Engineer: How can a nanobody grip a surface where prolines, glycines and greasy side chains lie among charged ones? The site is on a MaoC family dehydratase from Alphaproteobacteria.

Target: MREIAFEEIPGLVGQEICLSDWLEVDQAMIDRFAAATGDHQWIHVDVPRATAEIGGTIAHGYLTLSLIPRLAESRWRLRGEGRRINYGLDRLRFITPVPSGGRVRLRQTLAAVEPSGEGLRLAIDSVMELDGAARPAFAARNILLIFPG

Starting nanobody, numbered sequentially: EVQLLESGGGLVQAGDSLRLSCAASGRTSSVFLMGWFRQAPGKEREFVAAITIRGGSTYYADSVKGRFTISRDNAKNTVYLQMNSLKPEDTAIYYCAAFSFPDDDGPPFLLFRTYWGQGTQVTVSS

Predicted structure:
């Protein structure tokens, strides 16, 4: 866990700010996401059929995106009582499907920082790496708003 | 690029047990799932069991739950299918399968690569 002071943030542009540990995406996680969202397509939840037809069930793409906060918070947080707001994405590309039993890890680089009122607008390049795959699960540019406490 | 070698089939009587083995060789680092399918005469190939390579999670067809157990020896790149309480309906050619991520030198629109063994016969007599 790295605590980052609000005043430090501009000096981190160009640096890797997160490389998480590996996290397994298992069928139980996928099934819970399917239940929460109502997306029960057979490619996600029907293990016998998916294994026969496509080589295993796969996680919902949005499930893999949703893992960013958990994996980032395992490595860095804003010091003090400041606020962090997920503002959006400039881009997102899902690249390699994550099969049940696959392992992912988050790599983040701070690409840009600009003023936003009394806070800062961060552009963070996020790559969700996939263990054993030639290409990542996804690549994205996340936009985060940070305000001091 | 992944070669699969099955062994352990044979002729047994109903109620007996058999253990199938499938050794994987070649480019196994991208294999994320291995399993077994079977094909009885006049029927389509059907899923039997699978195991995830890194997490060890297991999945079974309803027809074999409680009787068959899939396991993996990571040091040997080998999966096993322990088949207990065999029935005549289990008679089939059993195929090992491995599922891997595609190479980075192929088209990106392929999901996963599937590799098959040549199969091993299991015959269960009354």
């Amino acid at each position: 866990m790295r605590e980052i002071a609000f005043e430090e943030i501009p000096g981190l542009v160009g640096q890797e700010i997160c490389l998480s540990d590996w996290l397994e995406v298992d069928q139980a996680m996928i099934d819970r996401f399917a239940a929460a969202t109502g997306d029960h397509q057979w490619i996600h939840v029907d293990v016998p059929r998916a294994t026969a037809e496509i080589g295993g069930t796969i996680a919902h793409g949005y499930l893999t995106l949703s893992l960013i906060p958990r994996l980032a918070e395992s490595r860095w947080r804003l010091r003090g009582e400041g606020r962090r707001i997920n503002y959006g994405l400039d881009r997102l590309r899902f690249i390699t499907p994550v099969p049940s039993g696959g392992r992912v890890r988050l790599r983040q680089t701070l690409a840009a920082v600009e003023p936003s009122g009394e806070g800062l607008r961060l552009a963070i390049d996020s790559v969700m790496e996939l263990d054993g795959a030639a290409r990542p699960a996804f690549a994205a540019r996340n936009i985060l708003l940070i305000f001091p406490g | 690029e992944v070669q699969l070698l099955e062994s352990g089939g044979g002729l047994v009587q109903a109620g007996d047990s058999l253990r199938l083995s499938c050794a994987a060789s070649g480019r196994t680092s991208s294999v994320f799932l291995m399993g077994w399918f079977r094909q009885a005469p006049g029927k389509e190939r059907e899923f039997v069991a699978a195991i995830t390579i890194r997490g060890g999670s297991t999945y079974y067809a309803d027809s074999v739950k409680g009787r068959f157990t899939i396991s993996r020896d990571n040091a040997k790149n080998t999966v096993y299918l322990q088949m207990n309480s065999l029935k005549p309906e289990d008679t089939a050619i059993y195929y090992c399968a491995a599922f891997s991520f595609p190479d980075d030198d192929g088209p990106p629109f392929l999901l996963f690569r599937t590799y098959w063994g040549q199969g091993t016969q299991v015959t269960v007599s009354s």

Analyst: All structures and effects here are computed, and none is measured. Initially, binder F32, F101 and F112 gather around target P99, while binder F37, F47 and F99 meet the helix bearing T51. Each candidate is compared with the parent, the best design so far.

Engineer: What's the likely effect of T52I, R54N and F101E?

Analyst: Likely a large loss in binding, with no reliable pose. In the parent, binder T52 rests on target G101, R54 forms a salt bridge with D131, and F101 lies against T96, P99, L130, G132 and A133. Charging that largely nonpolar patch could be costly, but the mutations can't be judged separately.

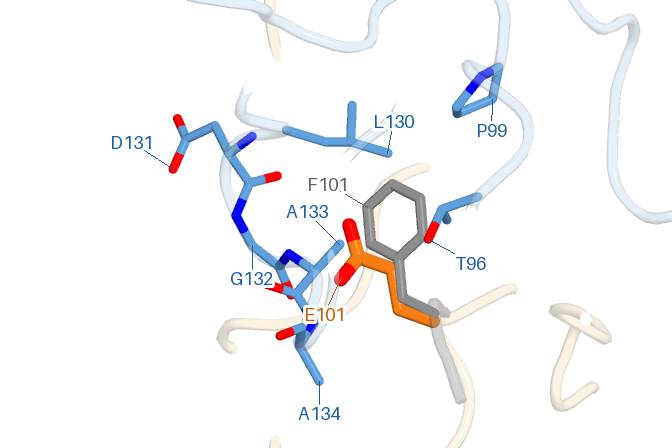
F101E laid onto the parent's pose near target T96, P99 and L130, with the old side chain gray, the new one orange and target residues blue. These views use one predicted model apiece and draw its polar contacts as dashes; the text goes by what most predictions agree on, which may be fewer bonds.

Engineer: After V31I, G55S and F99Q, does binding go down?

Analyst: Yes, it's predicted to fall sharply, leaving the pose uncertain. Binder V31 has no steady contact and binder G55 only grazes target E24. F99 covers target T51 and G55, so a polar glutamine there is a plausible culprit.

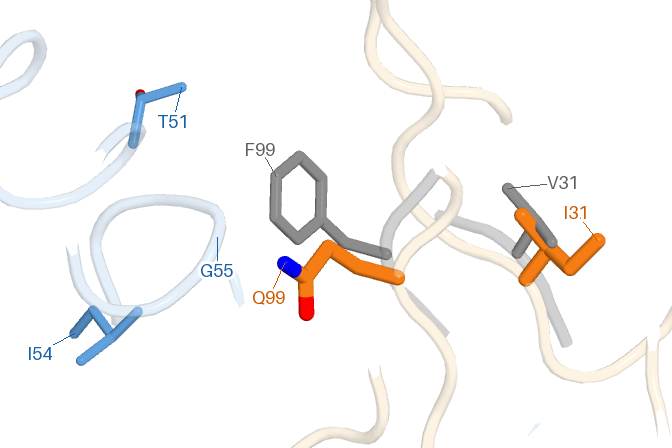
F99Q and V31I, with target T51, I54 and G55.

Engineer: Is binding lost with A50P, F101I and F112L?

Analyst: Yes, predicted binding declines steeply, and no clear pose emerges. Binder F101 and F112 both touch target P99, and smaller aliphatic groups may not replace their flat rings. A50 has no steady contact, but proline could distort its strand.

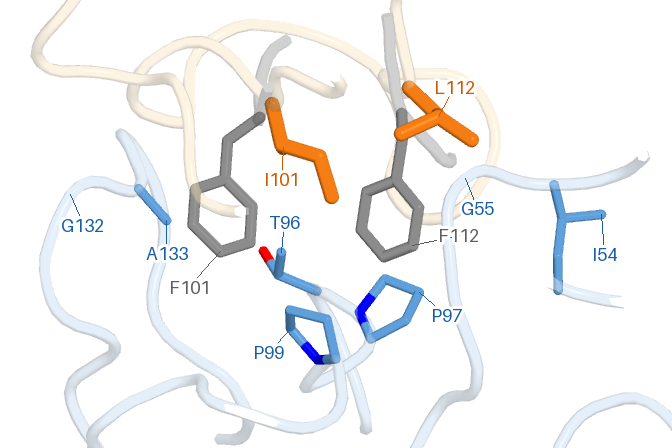
F101I and F112L laid onto the parent's pose near target T96, P97 and P99.

Engineer: What should we expect from R54E, G55H and D104V?

Analyst: Likely a large loss, without a dependable pose. Glutamate at binder 54 might suit target R103, but would repel the arginine's partner, D131. Histidine adds bulk near target E24, and D104 has no steady contact in this parent. The cause isn't isolated.

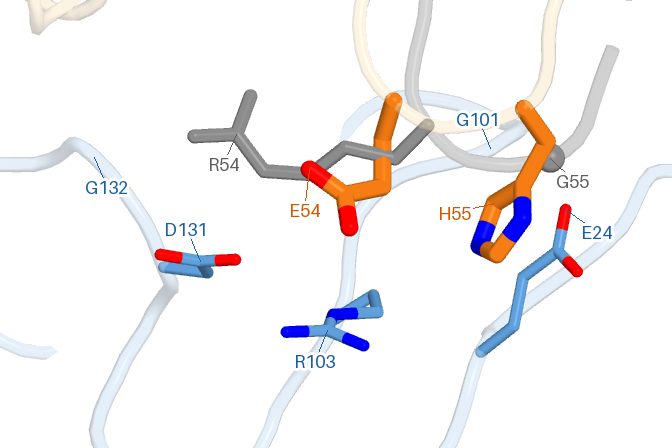
R54E and G55H, with target E24, R103 and D131.

Engineer: Does binding drop after S57D, P107G and F109P?

Analyst: No, it's predicted to rise, and this candidate becomes the parent. In CDR3, G107 stays free of steady contact, P109 newly brushes target I95, T96 and P97, and D104 gains a salt bridge to R135. A reshaped loop may be responsible. Binder 57, which only skimmed target E24, now puts an acid near E24 and D26, which looks unfavorable. No mutation earns the credit alone.

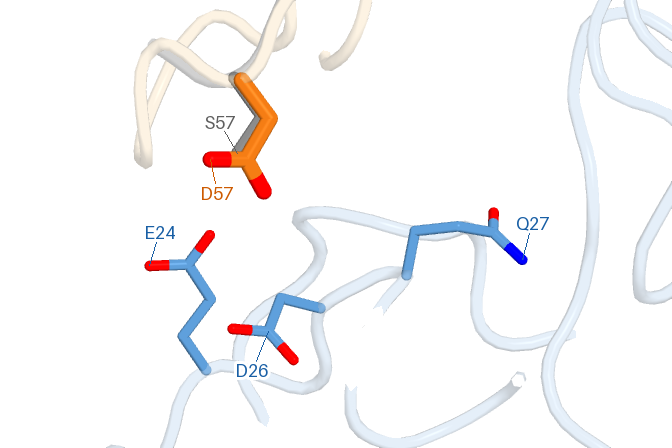
S57D, with target E24, D26 and Q27.

Engineer: Is binding lost with F99M?

Analyst: Yes, the modelled decline is large, and the pose becomes unreliable. Methionine is hydrophobic too, so the shallow surface at target T51 and G55 seems to need the shape of phenylalanine's rigid ring.

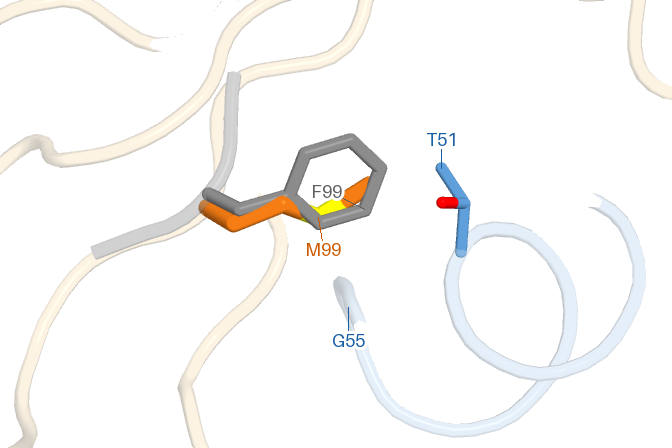
F99M, with target T51 and G55.

Engineer: What's the likely effect of P109Y?

Analyst: Likely a large loss. Tyrosine touches target I95, T96 and P97 as lightly as proline does, so the contacts don't explain it. Proline may help by restraining the loop's backbone.

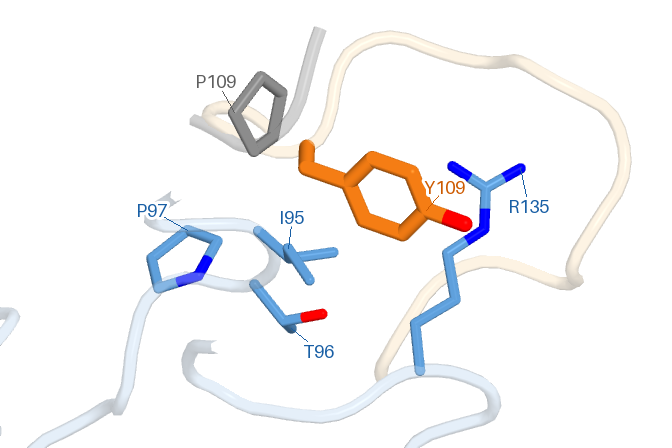
P109Y, with target I95, T96, P97 and R135.

Engineer: After L111K, does binding go down?

Analyst: No, it's predicted to climb substantially, so the mutation joins the parent. Leucine only grazes target I54, whereas lysine rests against it, presumably using its hydrocarbon stem. Binder F112 gains a backbone-to-backbone hydrogen bond with I54, though Y59 loses its bond to target S100. Closer seating of CDR3 may outweigh that loss.

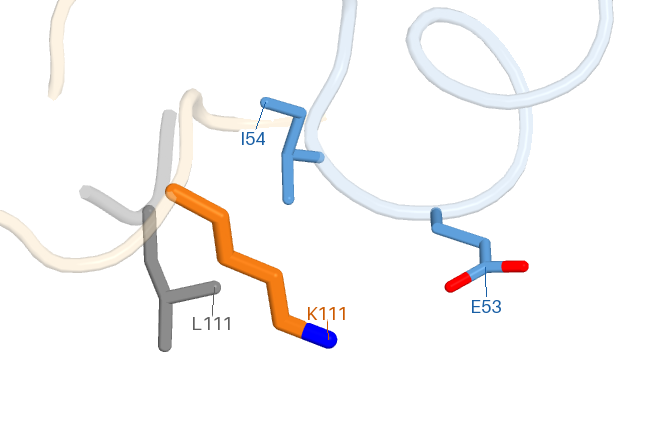
L111K, with target E53 and I54.

Engineer: Is binding lost with R54D, F99W and P109S?

Analyst: Yes, predicted binding falls heavily, with no trustworthy pose. Aspartate puts an acid by target D131, tryptophan may crowd T51 and G55, and serine replaces a proline that now sits against P97. Any could contribute.

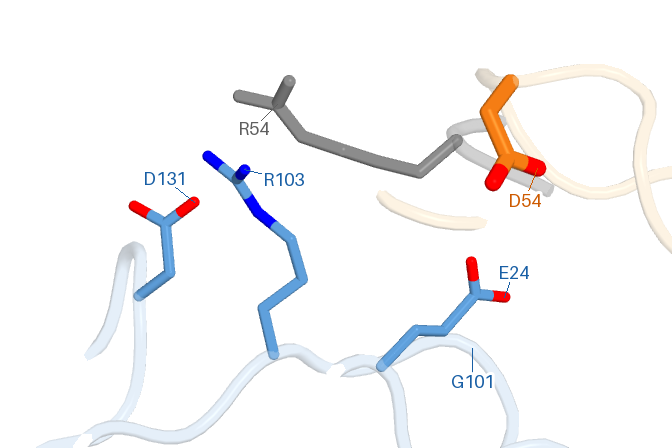
R54D laid onto the parent's pose, with target E24, G101, R103 and D131.

Engineer: What is F112K likely to do?

Analyst: Likely a large loss, leaving no settled pose. The binder's ring lies against target G55, I58, P97 and P99. Lysine could in principle keep the backbone bond to I54, but probably fills this nonpolar spot poorly and buries a charge.

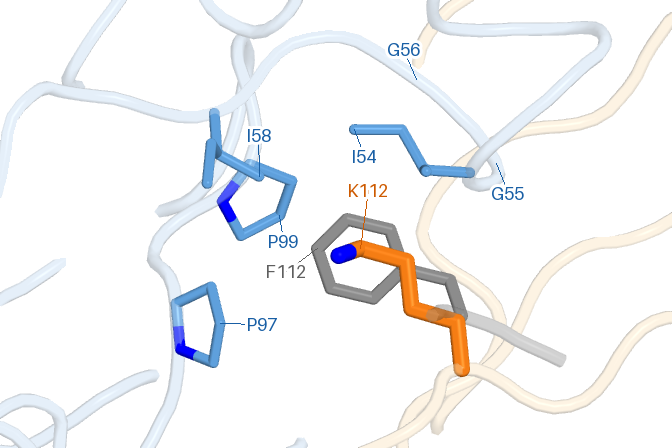
F112K, with target I54, G55, I58, P97 and P99.

Engineer: Does binding go down after F99A, F101P and F112N?

Analyst: Yes, it's expected to drop sharply, and the pose is unresolved. The binder gives up the rings covering target T51, L130 and P97, and the smaller replacements presumably leave gaps.

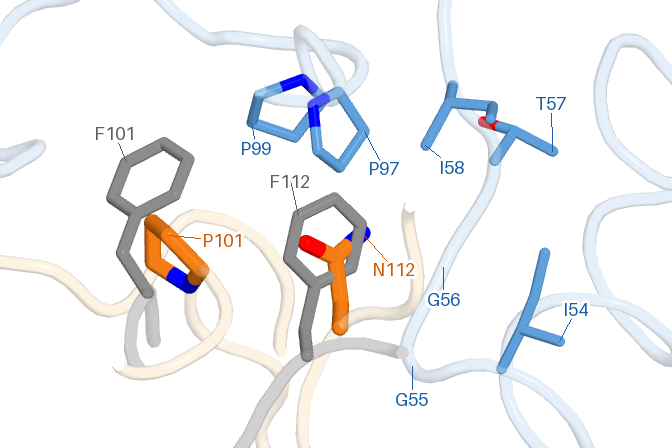
F112N and F101P, with target I58, P97 and P99.

Engineer: Is binding lost with P109D?

Analyst: Yes, the computed decline is large. Proline's contact with target P97 disappears, and aspartate finds no steady partner. Binder Y59 regains its hydrogen bond to target S100, apparently without compensating. As with tyrosine, losing proline's backbone restraint may matter.

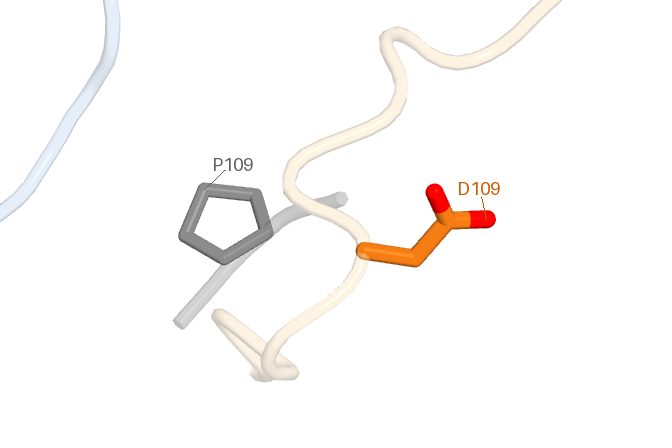
P109D, with the parent laid onto the new pose and no target residue close enough to draw.

Engineer: What's the likely effect of D57K?

Analyst: Likely a large loss, with no credible pose. Binder D57 sits near target E24 and D26, so simple charge pairing would favor lysine. The contacts don't explain this result.

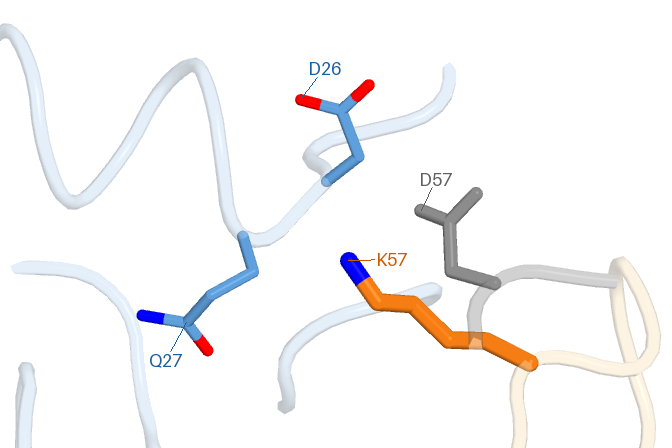
D57K, with target D26 and Q27.

Engineer: After S30A, does binding go down?

Analyst: No, it's predicted to stay about level, and the parent is kept. Both side chains just skim target G132, so the hydroxyl seems dispensable. Binder D104 loses its salt bridge to target R135, suggesting that this pairing isn't essential.

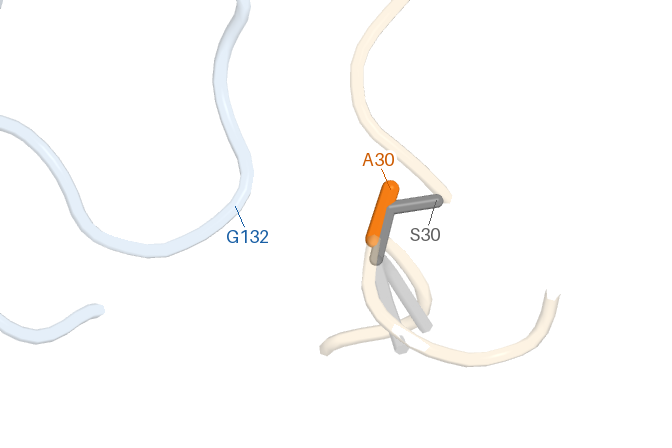
S30A, with target G132.

Engineer: Is binding lost with R54D, F101D and K111V?

Analyst: Yes, a steep decline is predicted, with no convincing pose. The binder trades its salt bridge to target D131 and its ring against P99 and L130 for acids, and shortens the side chain resting on I54. Their shares can't be separated.

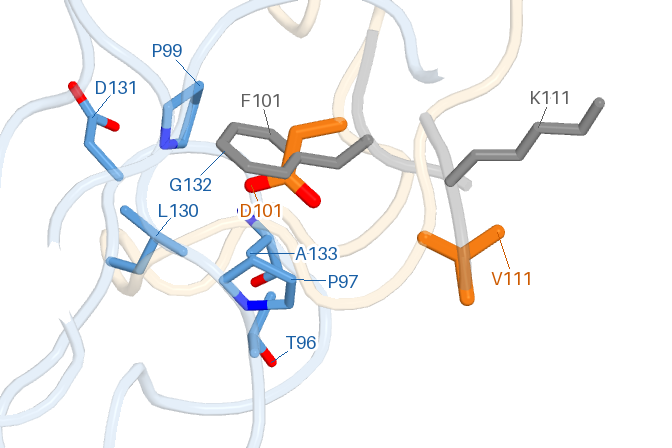
F101D and K111V laid onto the parent's pose near target P99, L130 and D131.

Engineer: Which design comes out best?

Analyst: The one carrying S57D, P107G, F109P and L111K. Its predicted binding is far better than the start's, and its modelled interface is confident, with binder G107 also making a backbone hydrogen bond to target R135.

Final sequence: EVQLLESGGGLVQAGDSLRLSCAASGRTSSVFLMGWFRQAPGKEREFVAAITIRGGDTYYADSVKGRFTISRDNAKNTVYLQMNSLKPEDTAIYYCAAFSFPDDDGGPPLKFRTYWGQGTQVTVSS

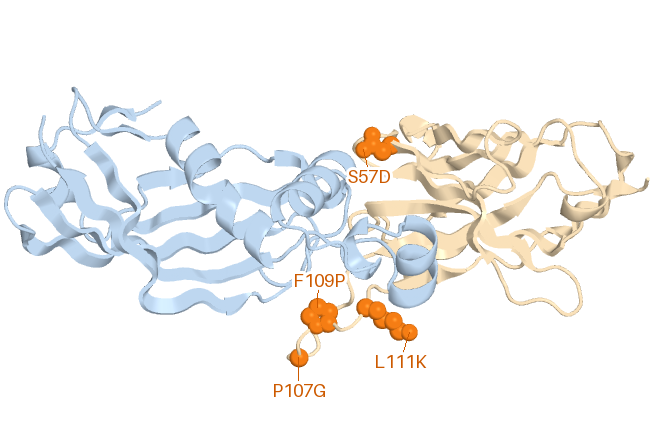
The whole final complex, target pale blue and binder pale orange, with side chains that differ from the start as orange spheres.

Engineer: So what does this target want from a binder?

Analyst: The predictions favor phenylalanine at binder 99, over target T51 and G55, and at 112, against I58, P97 and P99. They also favor proline at 109 beside target P97, lysine at 111 along I54, and aspartate over lysine at 57 despite the nearby acids.

Binder F101 on the nonpolar patch and R54 paired with target D131 look worth keeping, though neither is changed alone. Binder F32, F37, F47 and Y59 supply further aromatic contact, but go untested. The predictions argue against trading the CDR3 contact rings for flexible, smaller or charged side chains, replacing P109, or choosing a residue from neighboring charges alone.